A surface that mixes exposed hydrophobic side chains with positive charges and free backbone groups poses an awkward problem: a binder has to cover the greasy parts without burying polar ones unpaired. The target here, the KH-like domain of the GTPase Der from Chlorobium phaeobacteroides, offered such a surface across its strands and the start of a helix.

Target sequence: KKISTSELNRFLQQVLSELPPSTKSGRELKIKYVTQIGAHYPVFAFFCNNPDLVLSNYKRFLEKRLRQTFDFTGVPVSFRYRKK

The starting design, a helical minibinder of 76 residues: GEELSEEEVIDMVYRRLLDEFLDAIGLIDYSESQFRERFVRFLVNELGIERDDAEDIASSDKIYDLFLERLEERRQ

Backbone model:
Amino acid sequence: KKISTSELNRFLQQVLSELPPSTKSGRELKIKYVTQIGAHYPVFAFFCNNPDLVLSNYKRFLEKRLRQTFDFTGVPVSFRYRKK
Amino acid sequence: GEELSEEEVIDMVYRRLLDEFLDAIGLIDYSESQFRERFVRFLVNELGIERDDAEDIASSDKIYDLFLERLEERRQ
Repeated sequence: KKISTSELNRFLQQVLSELPPSTKSGRELKIKYVTQIGAHYPVFAFFCNNPDLVLSNYKRFLEKRLRQTFDFTGVPVSFRYRKK
Repeated sequence: GEELSEEEVIDMVYRRLLDEFLDAIGLIDYSESQFRERFVRFLVNELGIERDDAEDIASSDKIYDLFLERLEERRQ
């Protein structure tokens, strides 16, 4: 099951609009885009200006929303947050 | 280990974006400058990636070589 990068980025922009991420120090965090990679199971790669600033609770929220939106609830998937 | 390195993740991302590009345009032999211009437009207009990020992707020193590799693989 592959989700197009266009669909993923529409999802990302909607989620960011509804609940922007916050950081511990108020430093600017920008989650820029997402795409799906992976050969045997889905891997979703999110690209950020500083992935270390993405708080754990925001990751759980974002990942849960993605699973719900694209019907991956209970399906083994992987999430990566990378600097770009 | 099966853990992907940062370089492997980036390579897989580039390959995914190039596959979506080739799906959209067909198997056209662009020059490097033609490729970069067309790829940036595609990333922005079709995939919803901001222009600065799209230009960063298209300016990678290996992206054109990967494009040519993917093009050749699809022709087989």

All structures and binding effects described here were computed, and none was measured. Each trial mutated the running best, which at first was the starting design.

Trial 1 changed Leu4 to Gln, Glu20 to Asp and Leu47 to Lys, and the modelled interaction got much weaker. The binder could no longer be placed reliably. Its Glu20 had hydrogen-bonded to the side chain and backbone of target Thr5, while Leu47 lay against target Thr5 and Ser6. The shorter Asp may have fallen out of reach, but the mutations were not separated.

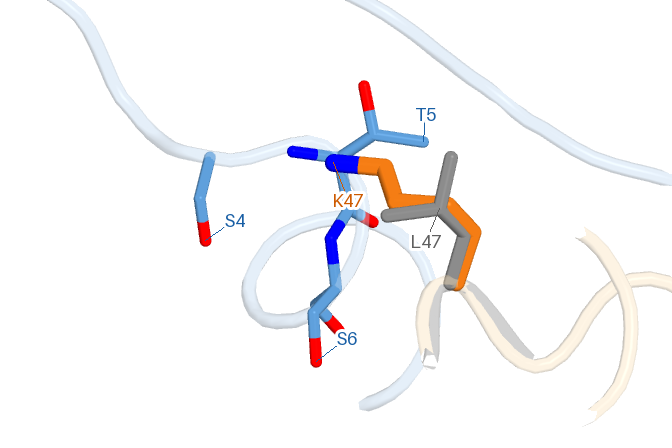
Leu47 to Lys, overlaid on the earlier pose, with the old side chain gray, the new one orange and target Ser4, Thr5 and Ser6 blue. Only one of the repeated predictions is pictured each time, with dashes for its possible hydrogen bonds; the text counts only contacts that most of the models share.

Trial 2 combined Arg16 to Leu, Glu50 to Asp and Asp53 to Glu, greatly weakening the modelled interaction. No dependable pose emerged. Arg16 had hydrogen-bonded to the backbone of target Ile3 and Gln36, which a leucine side chain cannot do. The acids had paired with target Lys30 and Lys32, and their replacements kept the charge but altered the reach.

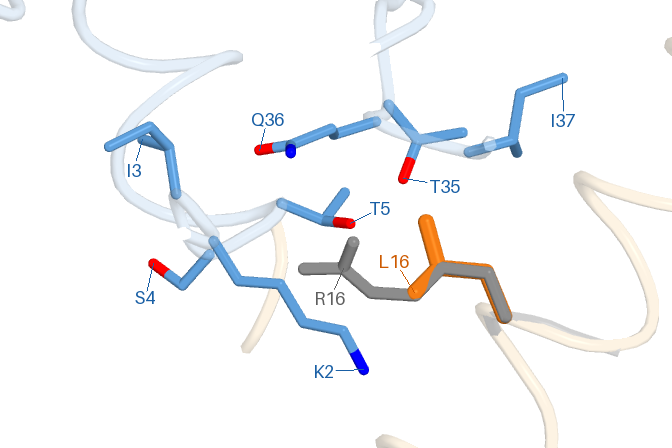
Arg16 to Leu, overlaid on the earlier pose near target Ile3 and Gln36.

In trial 3, Glu6 to Gln, Leu17 to Lys and Glu50 to Trp made the modelled interaction far weaker, leaving the pose uncertain. Trp could not replace the salt bridge from Glu50 to target Lys30. Each mutation also made the binder less negative, plausibly a drawback against a lysine-rich site.

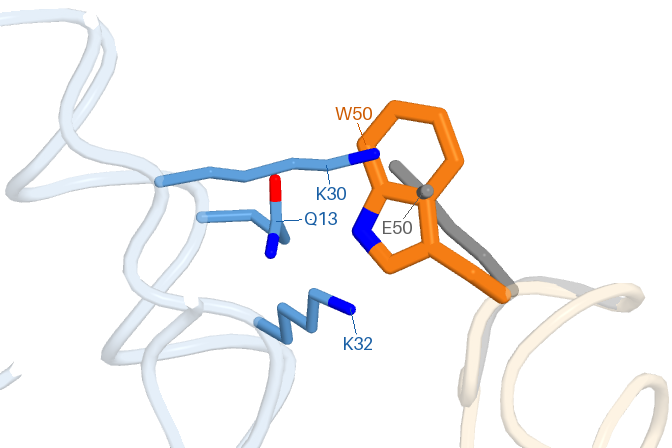
Glu50 to Trp, overlaid on the earlier pose near target Lys30 and Lys32.

Trial 4 changed Leu47 to Gln, and the modelled interaction got much stronger. Gln kept the packing against target Thr5 and the backbone hydrogen bond to target Asn9, while giving up packing on target Ser6. It gained no contact that would explain this, though an amide may suit these polar neighbours better than a hydrocarbon. This variant became the running best.

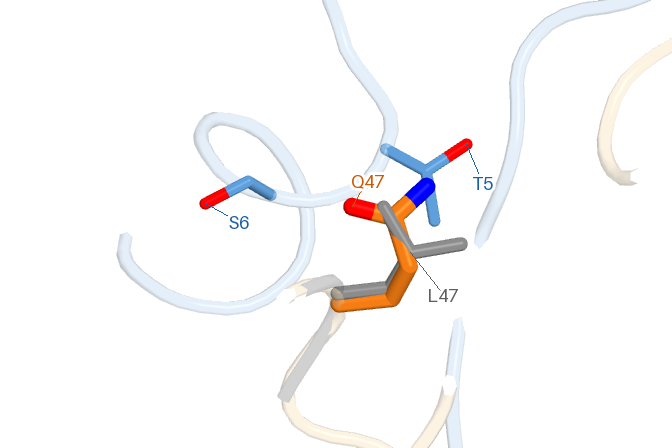
Leu47 to Gln beside target Thr5 and Ser6.

With Val9 to Tyr in trial 5, the modelled interaction got weaker. Val had rested against target Arg82, whereas Tyr reached target Ile37 and Arg80, and binder Glu6 lost its own packing on that same Arg82. The larger ring apparently disturbed more than it added.

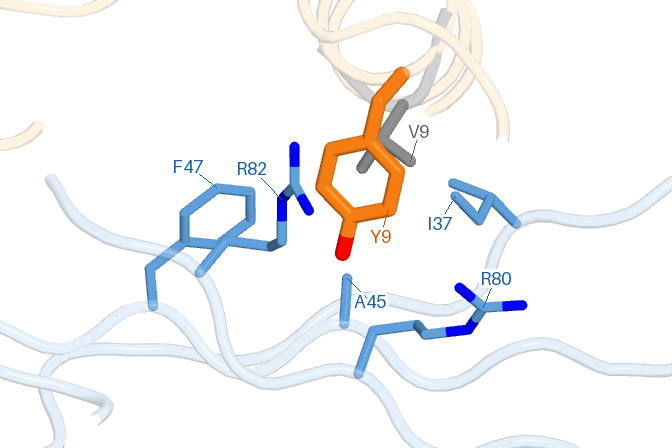
Val9 to Tyr among target Ile37, Arg80 and Arg82.

Trial 6 introduced Glu6 to Pro, Ile10 to Val and Glu46 to Gln, and a much weaker modelled interaction followed, with no trustworthy placement. Glu6 had formed a salt bridge with target Arg82, Ile10 had touched target Phe47, and the Glu46 backbone had bonded to target Ser6. Proline removed a charge and may also have distorted the first helix.

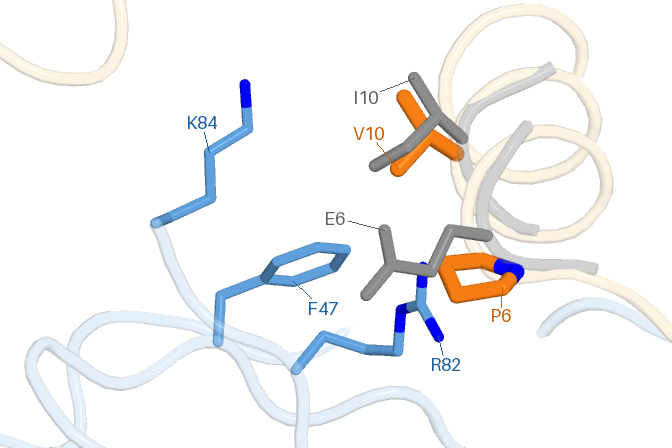
Glu6 to Pro and Ile10 to Val, overlaid on the earlier pose near target Phe47 and Arg82.

Met12 to Ile, Arg16 to Gln and Asp53 to Tyr, in trial 7, left the modelled interaction far weaker and the pose unresolved. The original residues had engaged target Ile37 and Gly38, the target backbone, and target Lys32 and Tyr33, respectively. With so much altered, no single cause could be assigned.

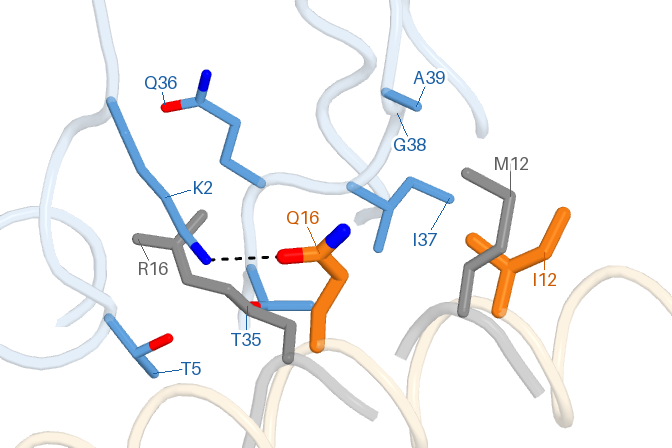
Arg16 to Gln and Met12 to Ile near target Gln36, Ile37 and Gly38.

Trial 8 took Gln47 to Tyr, which sharply weakened the modelled interaction. The ring lay against target Thr5 and Ser6, but the backbone hydrogen bond to target Asn9 disappeared. Binder Leu17 lost its packing on target Thr5, and Asp53 left target Tyr33 while gaining a salt bridge to target Lys30. Such scattered changes suggested that the bulky ring had shifted the binder.

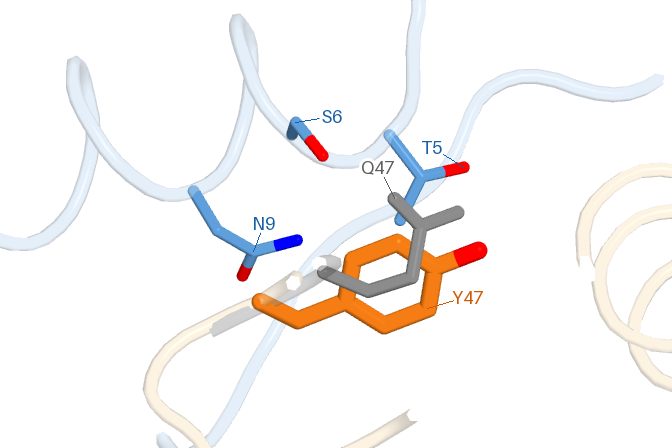
Gln47 to Tyr beside target Thr5, Ser6 and Asn9.

In trial 9, Glu46 to Gln, Asp53 to Asn and Ile57 to Phe gave a much weaker modelled interaction. Binder positions 53 and 57 still touched target Tyr33, but the salt bridges to target Lys32 and Lys30 were gone, and Gln46 only grazed target Ser6. Packing seemingly could not compensate for the lost polar contacts.

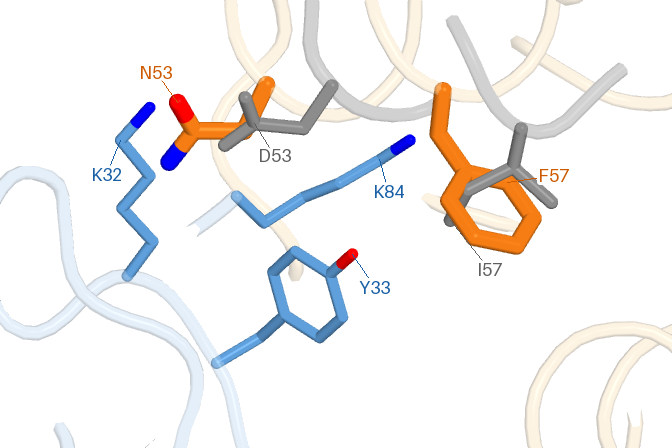
Asp53 to Asn and Ile57 to Phe near target Lys32 and Tyr33.

Trial 10, Glu3 to Asn, left the modelled interaction about the same. Neither residue made a lasting contact with the target from this loop, so not every negative charge appeared to matter.

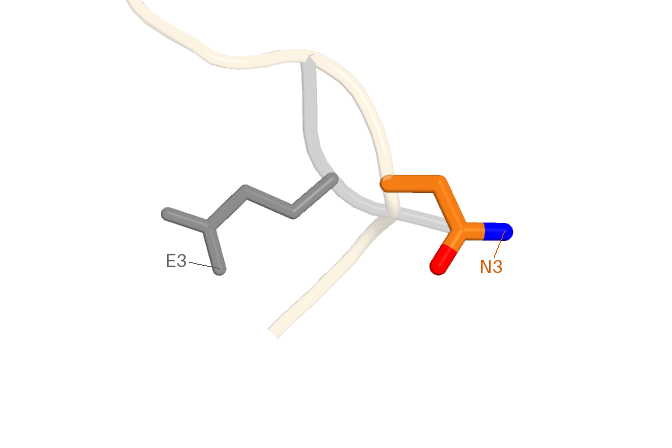
Glu3 to Asn, with no target residue close enough to draw.

When trial 11 changed Asp53 to Tyr alone, the modelled interaction got weaker. Tyr still lay against target Lys32 and Tyr33 but could not form the salt bridge to that lysine, and binder Glu50 lost its bridge to target Lys30. Because the packing survived, charge pairing was the likely missing ingredient.

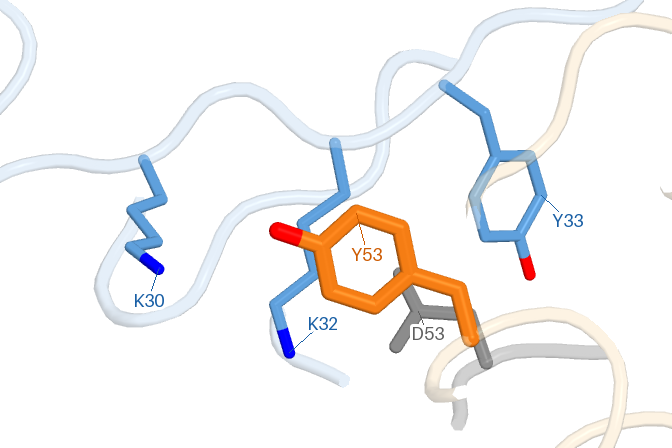
Asp53 to Tyr beside target Lys30, Lys32 and Tyr33.

Leu17 to Gln, in trial 12, made the modelled interaction far weaker, and no convincing complex was predicted. Leu17 had touched target Thr5, a modest contact for so large an effect, so it may also have supported the binder's fold. The same substitution had helped at position 47, a reminder that a residue's value depends on its surroundings.

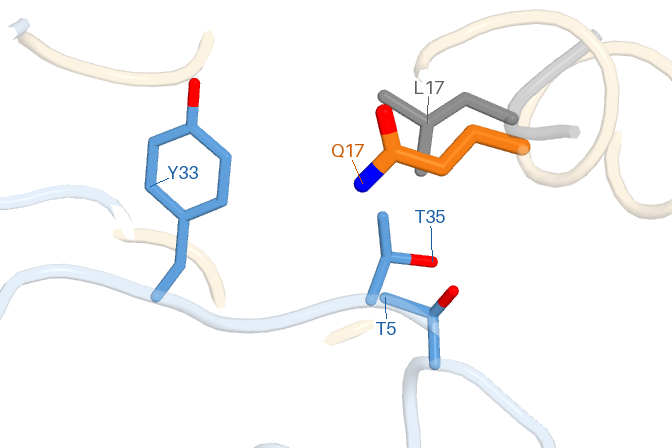
Leu17 to Gln, overlaid on the earlier pose near target Thr5, Tyr33 and Thr35.

Trial 13 combined Glu2 to Pro, Leu4 to Trp and Ile10 to Asp, and the modelled interaction got stronger. Where Leu4 had merely brushed target Arg80, Trp covered target Ile37 and Val43 and made a backbone hydrogen bond to that arginine. Position 10 traded packing on target Phe47 for a salt bridge with target Arg82, while position 2 had no steady contact either way. The added hydrophobic cover, the charge pair or both could have been responsible. All three mutations joined Gln47 in the running best.

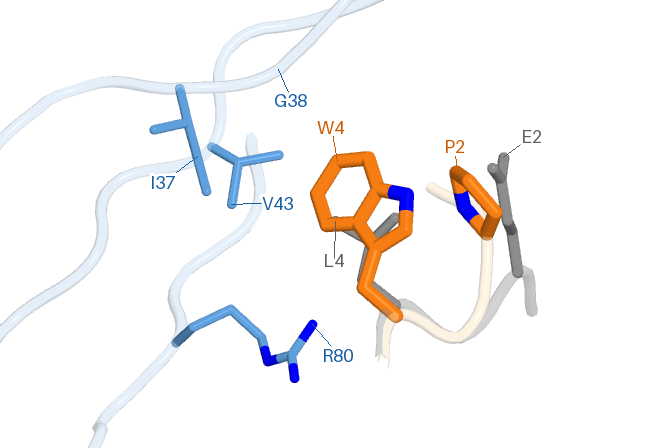
Leu4 to Trp and Glu2 to Pro, with target Ile37, Val43 and Arg80.

After Arg15 to Lys in trial 14, the modelled interaction was essentially unchanged. This position in the first helix kept its charge and held no stable target contact before or after.

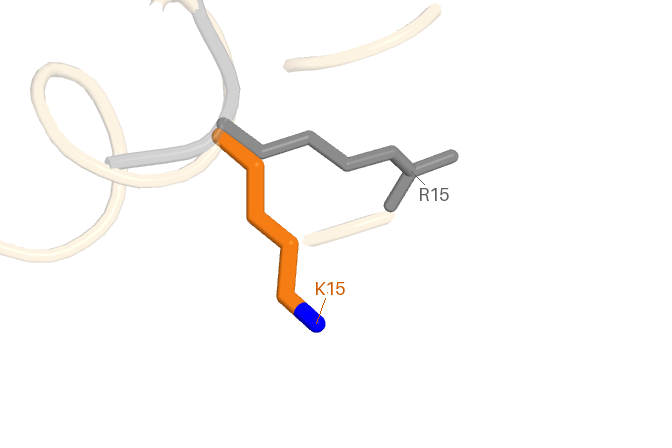
Arg15 to Lys, with no target residue near enough to show.

Trial 15 brought Glu6 to Arg, Arg16 to Leu and Glu50 to Arg, and the modelled interaction weakened greatly. Position 6 lost its salt bridge to target Arg82, and Arg50 set a positive charge beside target Lys30, probably turning attraction into repulsion. Leu16 touched target Thr35 but lacked the former hydrogen bonds to the target backbone.

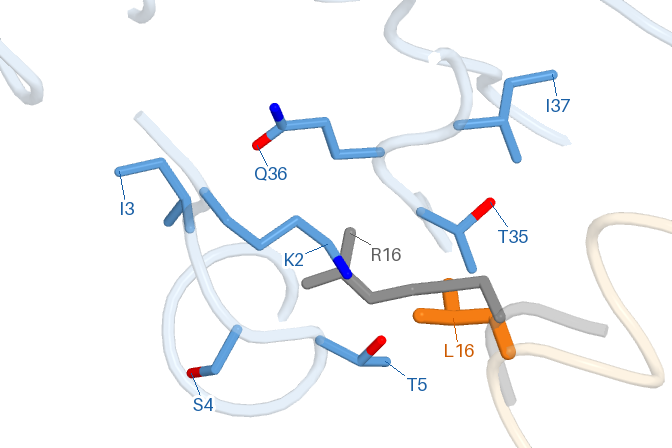
Arg16 to Leu near target Ile3, Thr35 and Gln36.

In trial 16, Gly1 to Ala, Leu17 to Arg and Glu46 to Ser produced a far weaker modelled interaction without a reliable pose. Gly1 and Glu46 had used their backbones to bond to target Tyr41 and Ser6, which their replacements could in principle also do. Given trial 12, losing Leu17 beside target Thr5 was the likeliest cause.

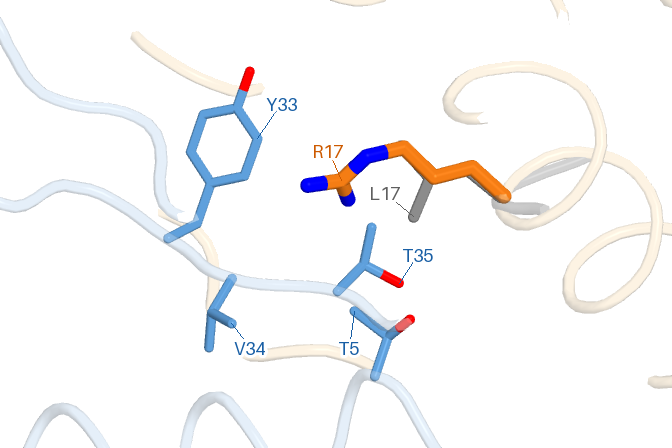
Leu17 to Arg, overlaid on the earlier pose near target Thr5 and Thr35.

Trial 17 changed Arg16 to Asn, and the modelled interaction held roughly steady. Asn kept the bond to the backbone of target Gln36 and exchanged the one to target Ile3 for hydrogen bonds to target Lys2, Thr5 and Thr35. Binder Glu20 gained a salt bridge to target Lys2, while Trp4 lost its bond to target Arg80 and Glu6 its packing on target Arg82. Gains and losses seemed to cancel, and the running best kept Arg16.

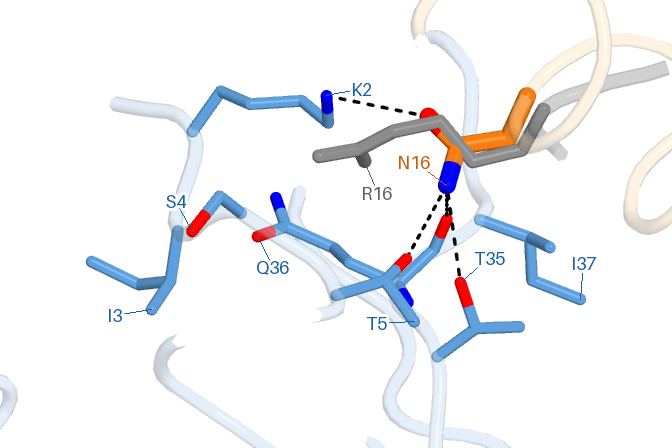
Arg16 to Asn among target Lys2, Thr5, Thr35 and Gln36.

With Arg16 to Tyr in trial 18, the modelled interaction got much weaker. The ring leaned on target Lys2 and Gln36 without hydrogen-bonding to the backbone, and binder Trp4 lost its bond to target Arg80. Since the Asn variant had tolerated that last loss, well-placed hydrogen bonds from position 16 looked like the important difference.

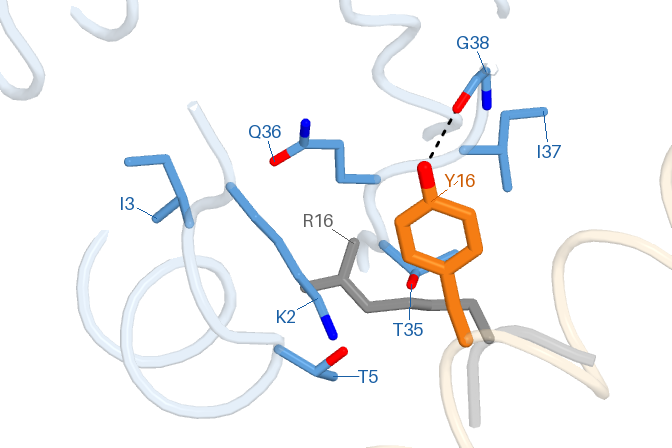
Arg16 to Tyr near target Lys2, Ile3 and Gln36.

Trial 19 joined Arg16 to Glu, Ile49 to Tyr and Asp53 to Trp, making the modelled interaction far weaker and its geometry uncertain. Charged Glu could not donate the hydrogen bonds that Arg had, and Trp could not form the salt bridge to target Lys32. The new rings may also have crowded target Tyr33, where Ile49 and Asp53 had rested.

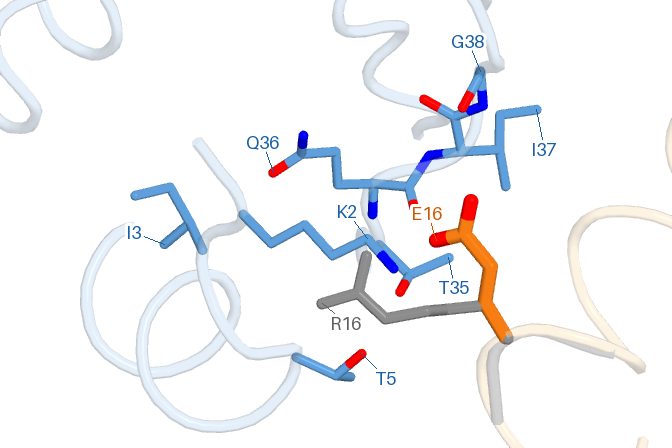
Arg16 to Glu, overlaid on the earlier pose near target Ile3 and Gln36.

The best design overall came from trial 13 and carried Glu2 to Pro, Leu4 to Trp, Ile10 to Asp and Leu47 to Gln. Its modelled interaction was much stronger than that of the starting design, and its interface was predicted with confidence.

Final sequence: GPEWSEEEVDDMVYRRLLDEFLDAIGLIDYSESQFRERFVRFLVNEQGIERDDAEDIASSDKIYDLFLERLEERRQ

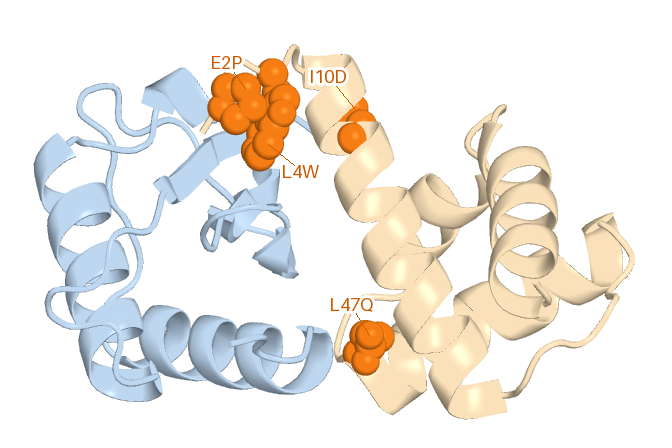
The whole final complex, with the target pale blue, the binder pale orange and side chains that differ from the start as orange spheres.

Against this target, the predictions favored hydrophobic cover bordered by acids. Binder Trp4, Met12 and Val13 covered the patch around target Ile37, and binder Ile49 and Ile57 met target Tyr33. Binder Glu6 and Asp10 paired with target Arg82, and Glu50 and Asp53 with target Lys30 and Lys32, although only Asp53 among these acids was replaced on its own.

Around target Thr5, where binder Glu20 made hydrogen bonds, the predictions favored hydrophobic Leu at binder position 17, flexible and neutral Gln at 47, and a well-placed hydrogen-bond donor, Arg or Asn, at 16. They disfavored Tyr at binder positions 9, 16, 47 and 53, polar or charged replacements for Leu17, and combinations that removed or reversed the negative charges facing the target's lysines and arginines.